Interviewer: The target is a bacterial death-on-curing family toxin from a type II toxin-antitoxin system.

Target sequence: MTYTYLTVEQVLEIHSDQIKQTGGSPGIIAMGALESALARPRLGYYHSLIEEATAFLESLATNHPFLDGNKRVAFLATDLFLRLNGFSINCDADEANRFIRNILEDRQDRFDRVRNWLKAHVVPTPS

Starting minibinder: SEKIKEFQIKVLKSLLKILRKMMEKEKKKLGKEKFTSSEIYKDYFKIRKEYRKLLEFKKLLKEYQ

The two are predicted to dock like this:
Amino acid sequence: MTYTYLTVEQVLEIHSDQIKQTGGSPGIIAMGALESALARPRLGYYHSLIEEATAFLESLATNHPFLDGNKRVAFLATDLFLRLNGFSINCDADEANRFIRNILEDRQDRFDRVRNWLKAHVVPTPS
Amino acid sequence: SEKIKEFQIKVLKSLLKILRKMMEKEKKKLGKEKFTSSEIYKDYFKIRKEYRKLLEFKKLLKEYQ
């Protein structure tokens, strides 16, 4: 099955919106880092929508493509990716904030921790 | 669950703003008839429907407080 993926332009729009809402410096540190994050889910190493979303979220958060807002963009872009494929992240703001803060704090088993969090919070969207 | 719905309203509001901008670009490329059959058009209205349901739920809660 082929999923619907985000484009570079869509992630840039998410970043622009988040900077406008919450402040911080606009700017891209490394376009290649953004392109790499978008490419990672498609490399053929992942076997489910959740694993592809994990790779996408982890890469956006850790590749640091933007001057500011990388973690918030990673969360929102991943939620949009999931919604384009019939799912969404079901959590409250406190849960999201704790997850966002913790993505980079502990390197041990990061992929598995992100995957397990998404598995616990991703649900089908209502039709 | 109320906190979840409040967060979802905020998220969906941002996503709808982003999707509206991207849909305007897609409509220009495809023309009106091809655009209304496109996946981004369908996805936008699914997300908009979810957002509207959450706003209606919020109104009902306001009446009881």

Designer: Every structure and binding outcome here is a computed prediction, with nothing measured.

Interviewer: What does K3R/F7L in the binder do to binding?

Designer: It greatly weakens predicted binding. In helix 1, R3 gains salt bridges to target D92 and D94. L7 keeps target C91, D92 and A93 but loses the ring's contacts with F75 and A96. The smaller side chain may be responsible, though neither substitution is isolated.

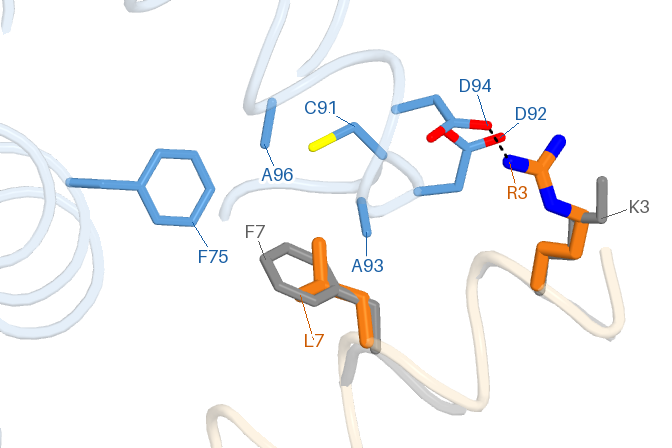
K3R/F7L near target F75, D92, D94 and A96, with old side chains gray, new ones orange and target residues blue. These views use one predicted model apiece and draw its polar contacts as dashes; the discussion ignores those that don't recur across predictions.

Interviewer: Does I47K weaken or strengthen binding?

Designer: It weakens modelled binding sharply. This helix 3 isoleucine only grazes target R83, whereas lysine lies against it, perhaps bringing positive charges too close. Binder L19 also loses target L80.

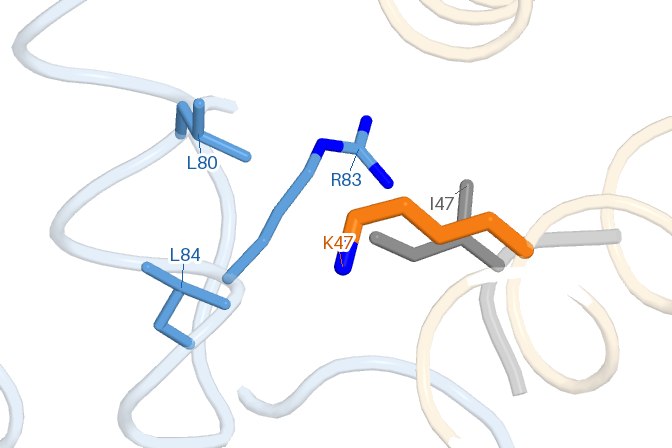
I47K near target L80, R83 and L84.

Interviewer: Which direction does affinity move with S14D/E26D?

Designer: Upward, in the prediction, making this the baseline. D14 keeps serine's hydrogen bond to target Q21 and adds one to Q18, despite the target's negative D17 nearby. Position 26 has no lasting contact either way. The added bond may help, but the credit belongs to the pair.

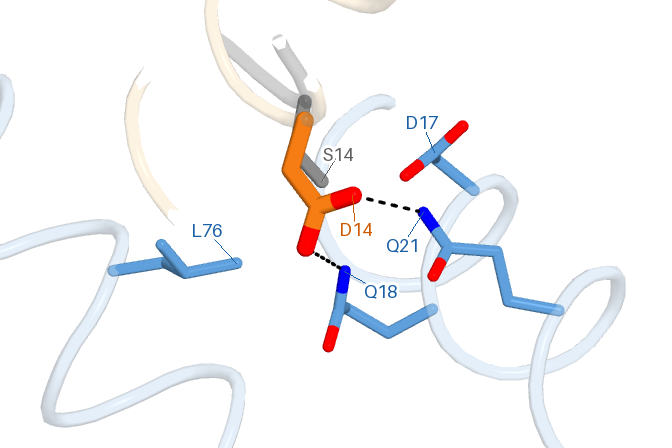
S14D near target D17, Q18 and Q21.

Interviewer: Does the K17R candidate show enhanced affinity over that baseline?

Designer: Yes, predicted affinity rises, and R17 is kept. Arginine preserves the salt bridge to target D17 and also rests against Q21. Its broad tip plausibly makes up for binder D14 losing its hydrogen bond to that glutamine.

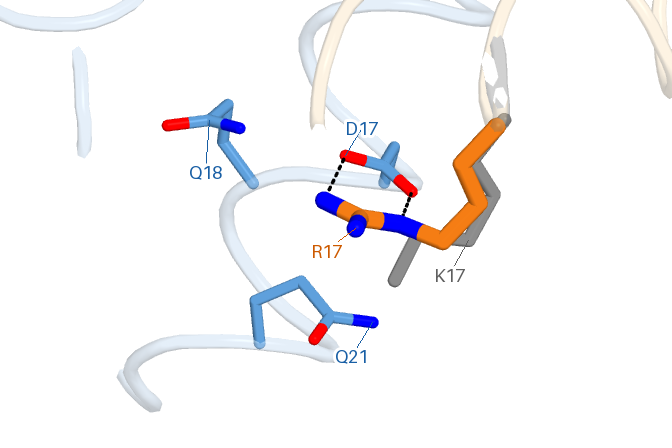
K17R near target D17, Q18 and Q21.

Interviewer: What does I18K do to binding?

Designer: It severely weakens predicted binding. Isoleucine sits against target I14 and D17, while the lysine variant cannot be placed reliably. Burying a charge there is probably costly.

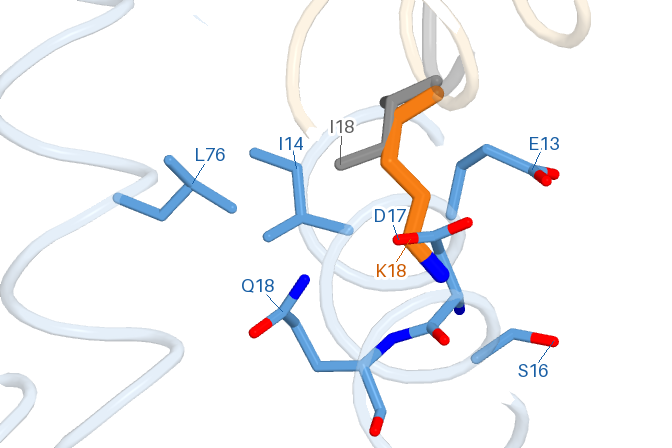
I18K overlaid on the baseline pose, near target E13, I14 and D17.

Interviewer: Does I47P weaken or strengthen binding?

Designer: It weakens computed binding. In this baseline, I47 touches target R83. Proline gives that up and may distort helix 3, where binder E39 also loses target T4.

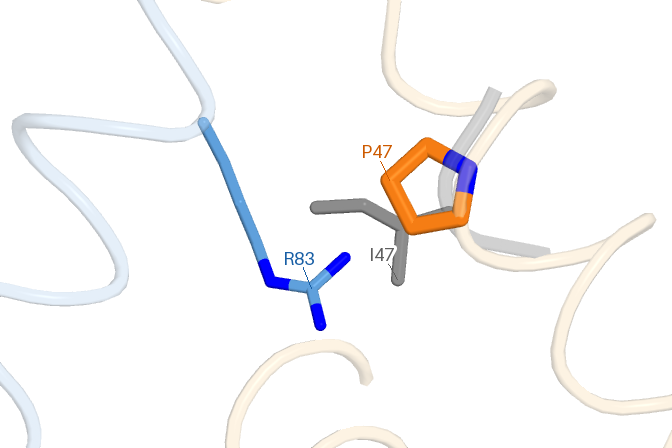
I47P near target R83.

Interviewer: Which way does affinity move with K29A/E50K?

Designer: Downward, as modelled. Salt bridges from binder K29 to target E9 and from binder E50 to target R83 both vanish, as does E50's contact with target P126. Losing either charge pair could explain the decline.

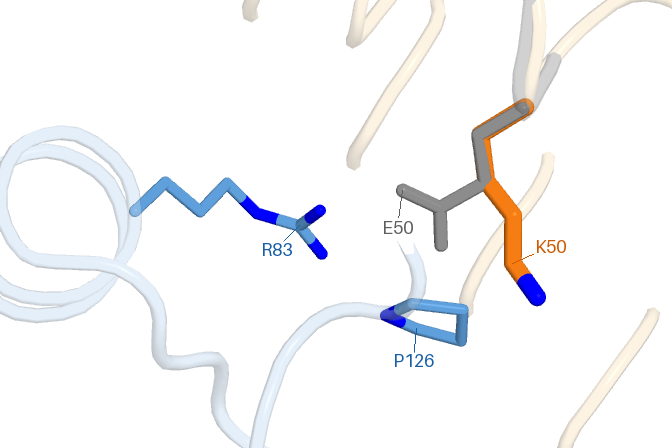
E50K near target R83 and P126.

Interviewer: Does D43L enhance affinity over the baseline?

Designer: Yes, expected affinity improves, and L43 joins the baseline. Aspartate touches target L84, while leucine reaches both L84 and R83. A nonpolar side chain probably better suits that leucine and the arginine's hydrocarbon stem. Binder L15 also gains target R83, though binder I47 and L19 loosen their contacts.

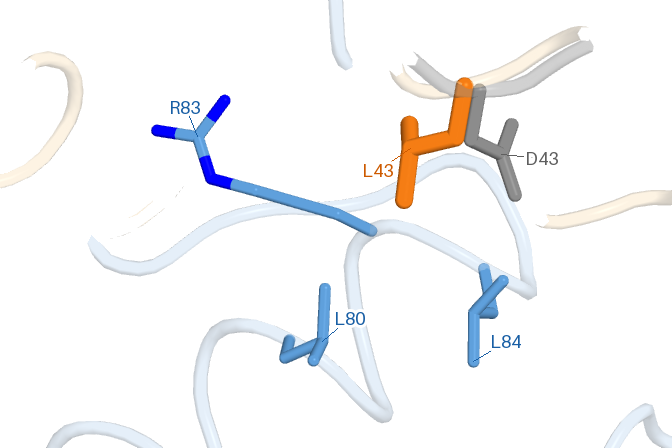
D43L near target L80, R83 and L84.

Interviewer: What does F7L/D14F do to binding?

Designer: Predicted binding falls steeply, with no trustworthy bound arrangement. The candidate removes both the ring that meets target F75 and A96 and the aspartate that hydrogen-bonds to target Q18. Either loss could matter.

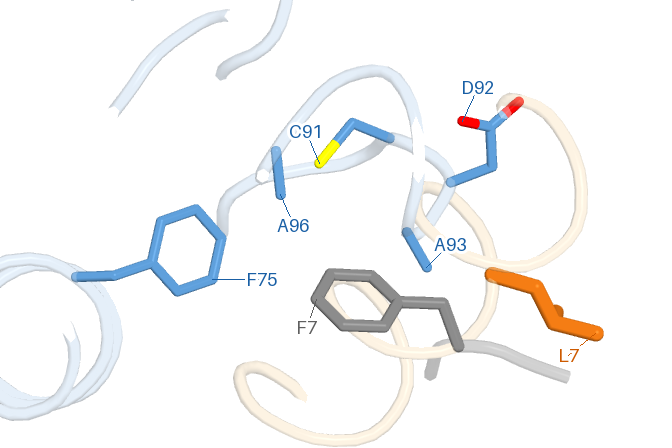
F7L overlaid on the baseline pose, near target F75, C91, D92, A93 and A96.

Interviewer: Does E39D/R48E weaken or strengthen binding?

Designer: Neither; predicted binding is about steady, so the baseline stays. The shorter acid at 39 still reaches target T4, and position 48 has no persistent partner with either charge.

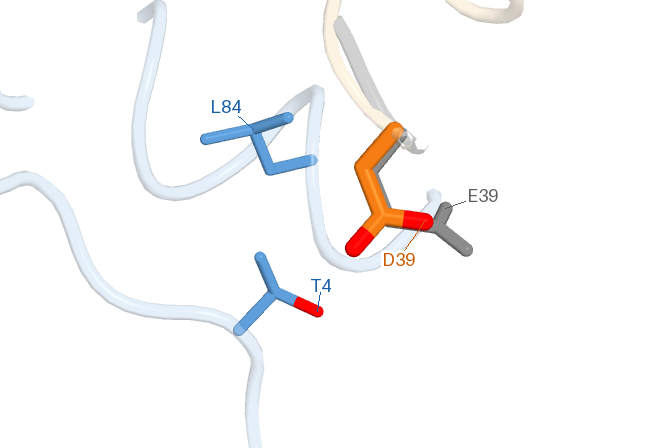
E39D near target T4 and L84.

Interviewer: Where does affinity go with M22Y/S37K?

Designer: Far downward in the prediction, and the binder's placement becomes uncertain. M22 lies against target Q10 and E13, while S37 in helix 2 has no stable contact. A rigid ring may fit poorly where methionine can flex, but lysine could contribute too.

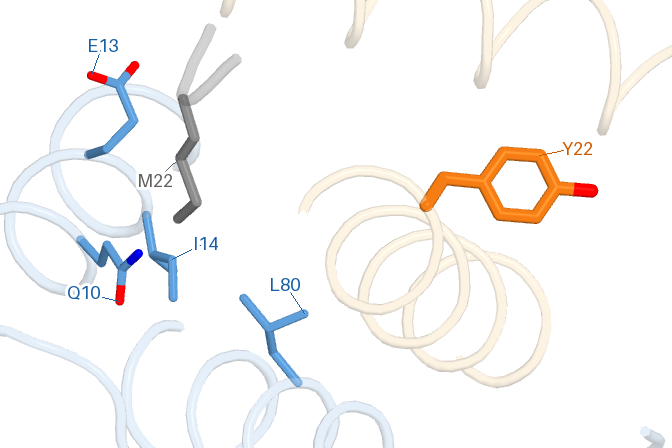
M22Y overlaid on the baseline pose, near target Q10, E13 and I14.

Interviewer: Does F57K show enhanced affinity over the baseline?

Designer: No, computed affinity is comparable, and the substitution is not kept. Neither side chain at this helix 3 position engages the target consistently, which probably explains the tolerance.

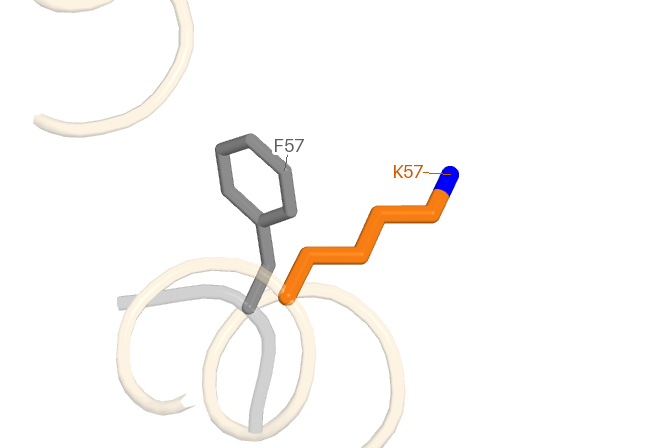
F57K, with no target residue close enough to draw.

Interviewer: What does L19M do to binding?

Designer: It weakens modelled binding greatly, leaving no dependable pose. L19 in helix 1 only brushes target L80 in the baseline, so the contacts don't explain a loss this large.

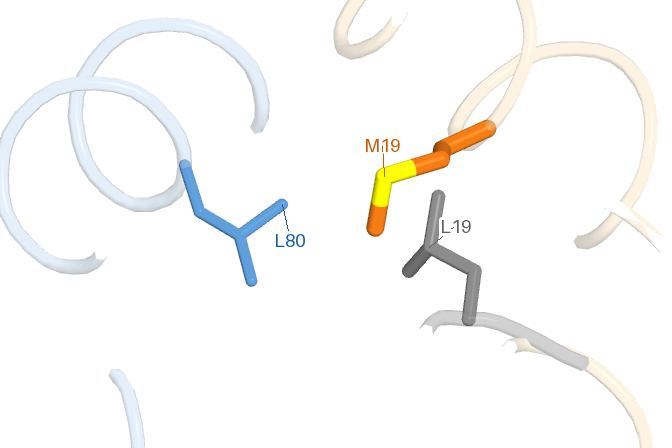
L19M overlaid on the baseline pose, near target L80.

Interviewer: Does V11M weaken or strengthen binding?

Designer: Neither; expected binding holds roughly level, and V11 stays. Valine skims target L76 and D79, whereas methionine settles against F75 and D79. Closer contact brings no evident benefit here.

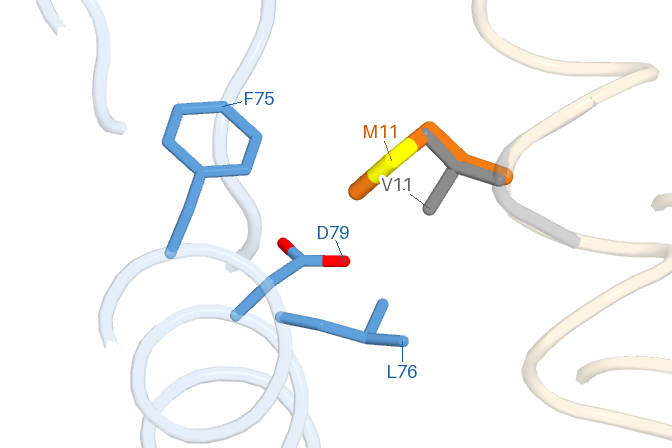
V11M near target F75, L76 and D79.

Interviewer: Which direction does affinity move with L12V?

Designer: Sharply downward, as predicted. Leucine has only glancing contact with target R83. Valine meets target L80, R83 and L84, but the binder sits differently, so these are not simple additions. Leucine may help maintain the baseline's arrangement.

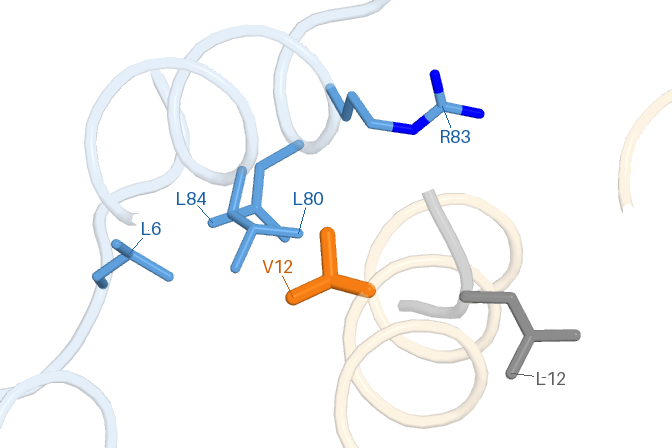
L12V with the old binder overlaid on the new pose, near target L6, L80, R83 and L84.

Interviewer: Does F7M/I18H enhance affinity over the baseline?

Designer: No, predicted affinity is much diminished, and no convincing complex emerges. Methionine replaces the ring beside target F75, and a more polar histidine replaces the isoleucine beside target I14. Both may spoil nonpolar packing, but their effects cannot be separated.

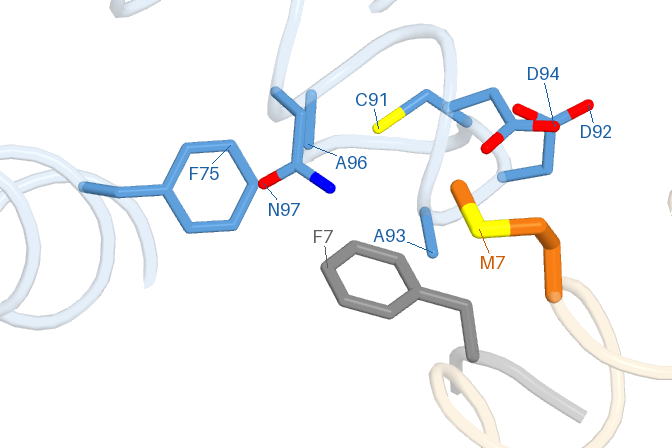
F7M overlaid on the baseline pose, near target F75, C91, D92, A93 and A96.

Interviewer: Which design comes out best overall?

Designer: The one carrying S14D/K17R/E26D/D43L. It is predicted to bind far better than the start, with a confidently modelled interface.

Its sequence: SEKIKEFQIKVLKDLLRILRKMMEKDKKKLGKEKFTSSEIYKLYFKIRKEYRKLLEFKKLLKEYQ

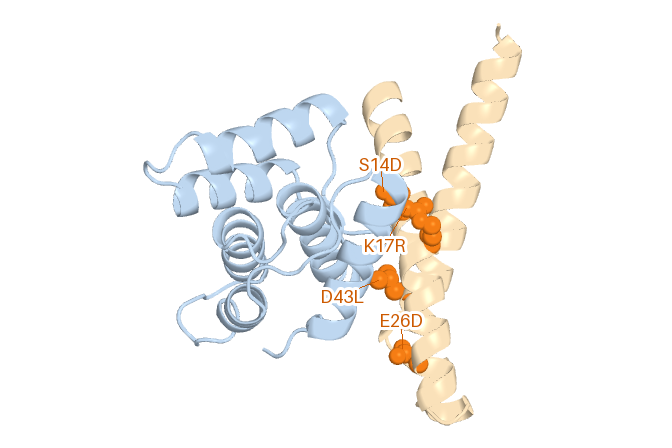
The final complex, with the target pale blue, the binder pale orange and the S14D/K17R/E26D/D43L side chains as orange spheres.

Interviewer: What does this target want from a binder?

Designer: The predictions favor a nonpolar face on helix 1. Binder F7 sets an aromatic ring against target F75, C91, D92, A93 and A96. Binder L15 covers target L76, L80 and R83, binder I18 meets target I14, and the binder's flexible M22 lies along target Q10 and E13. On helix 3, leucine at 43 is preferred to aspartate against target R83 and L84.

Around that face, they favor complementary polar groups. Binder Q8 hydrogen-bonds to target R83 and the I89 backbone, and binder D14 to target Q18. Arginine suits position 17, opposite target D17 and Q21. Binder K25, K29 and E50 pair with target E13, E9 and R83, respectively.

They disfavor lysine at binder 18 or 47, proline at 47, and removing the salt bridges at 29 and 50 together. Even the conservative L12V and L19M fare badly, so both leucines are best kept. Every candidate replacing F7 or M22 also falls far behind, though always with another substitution alongside.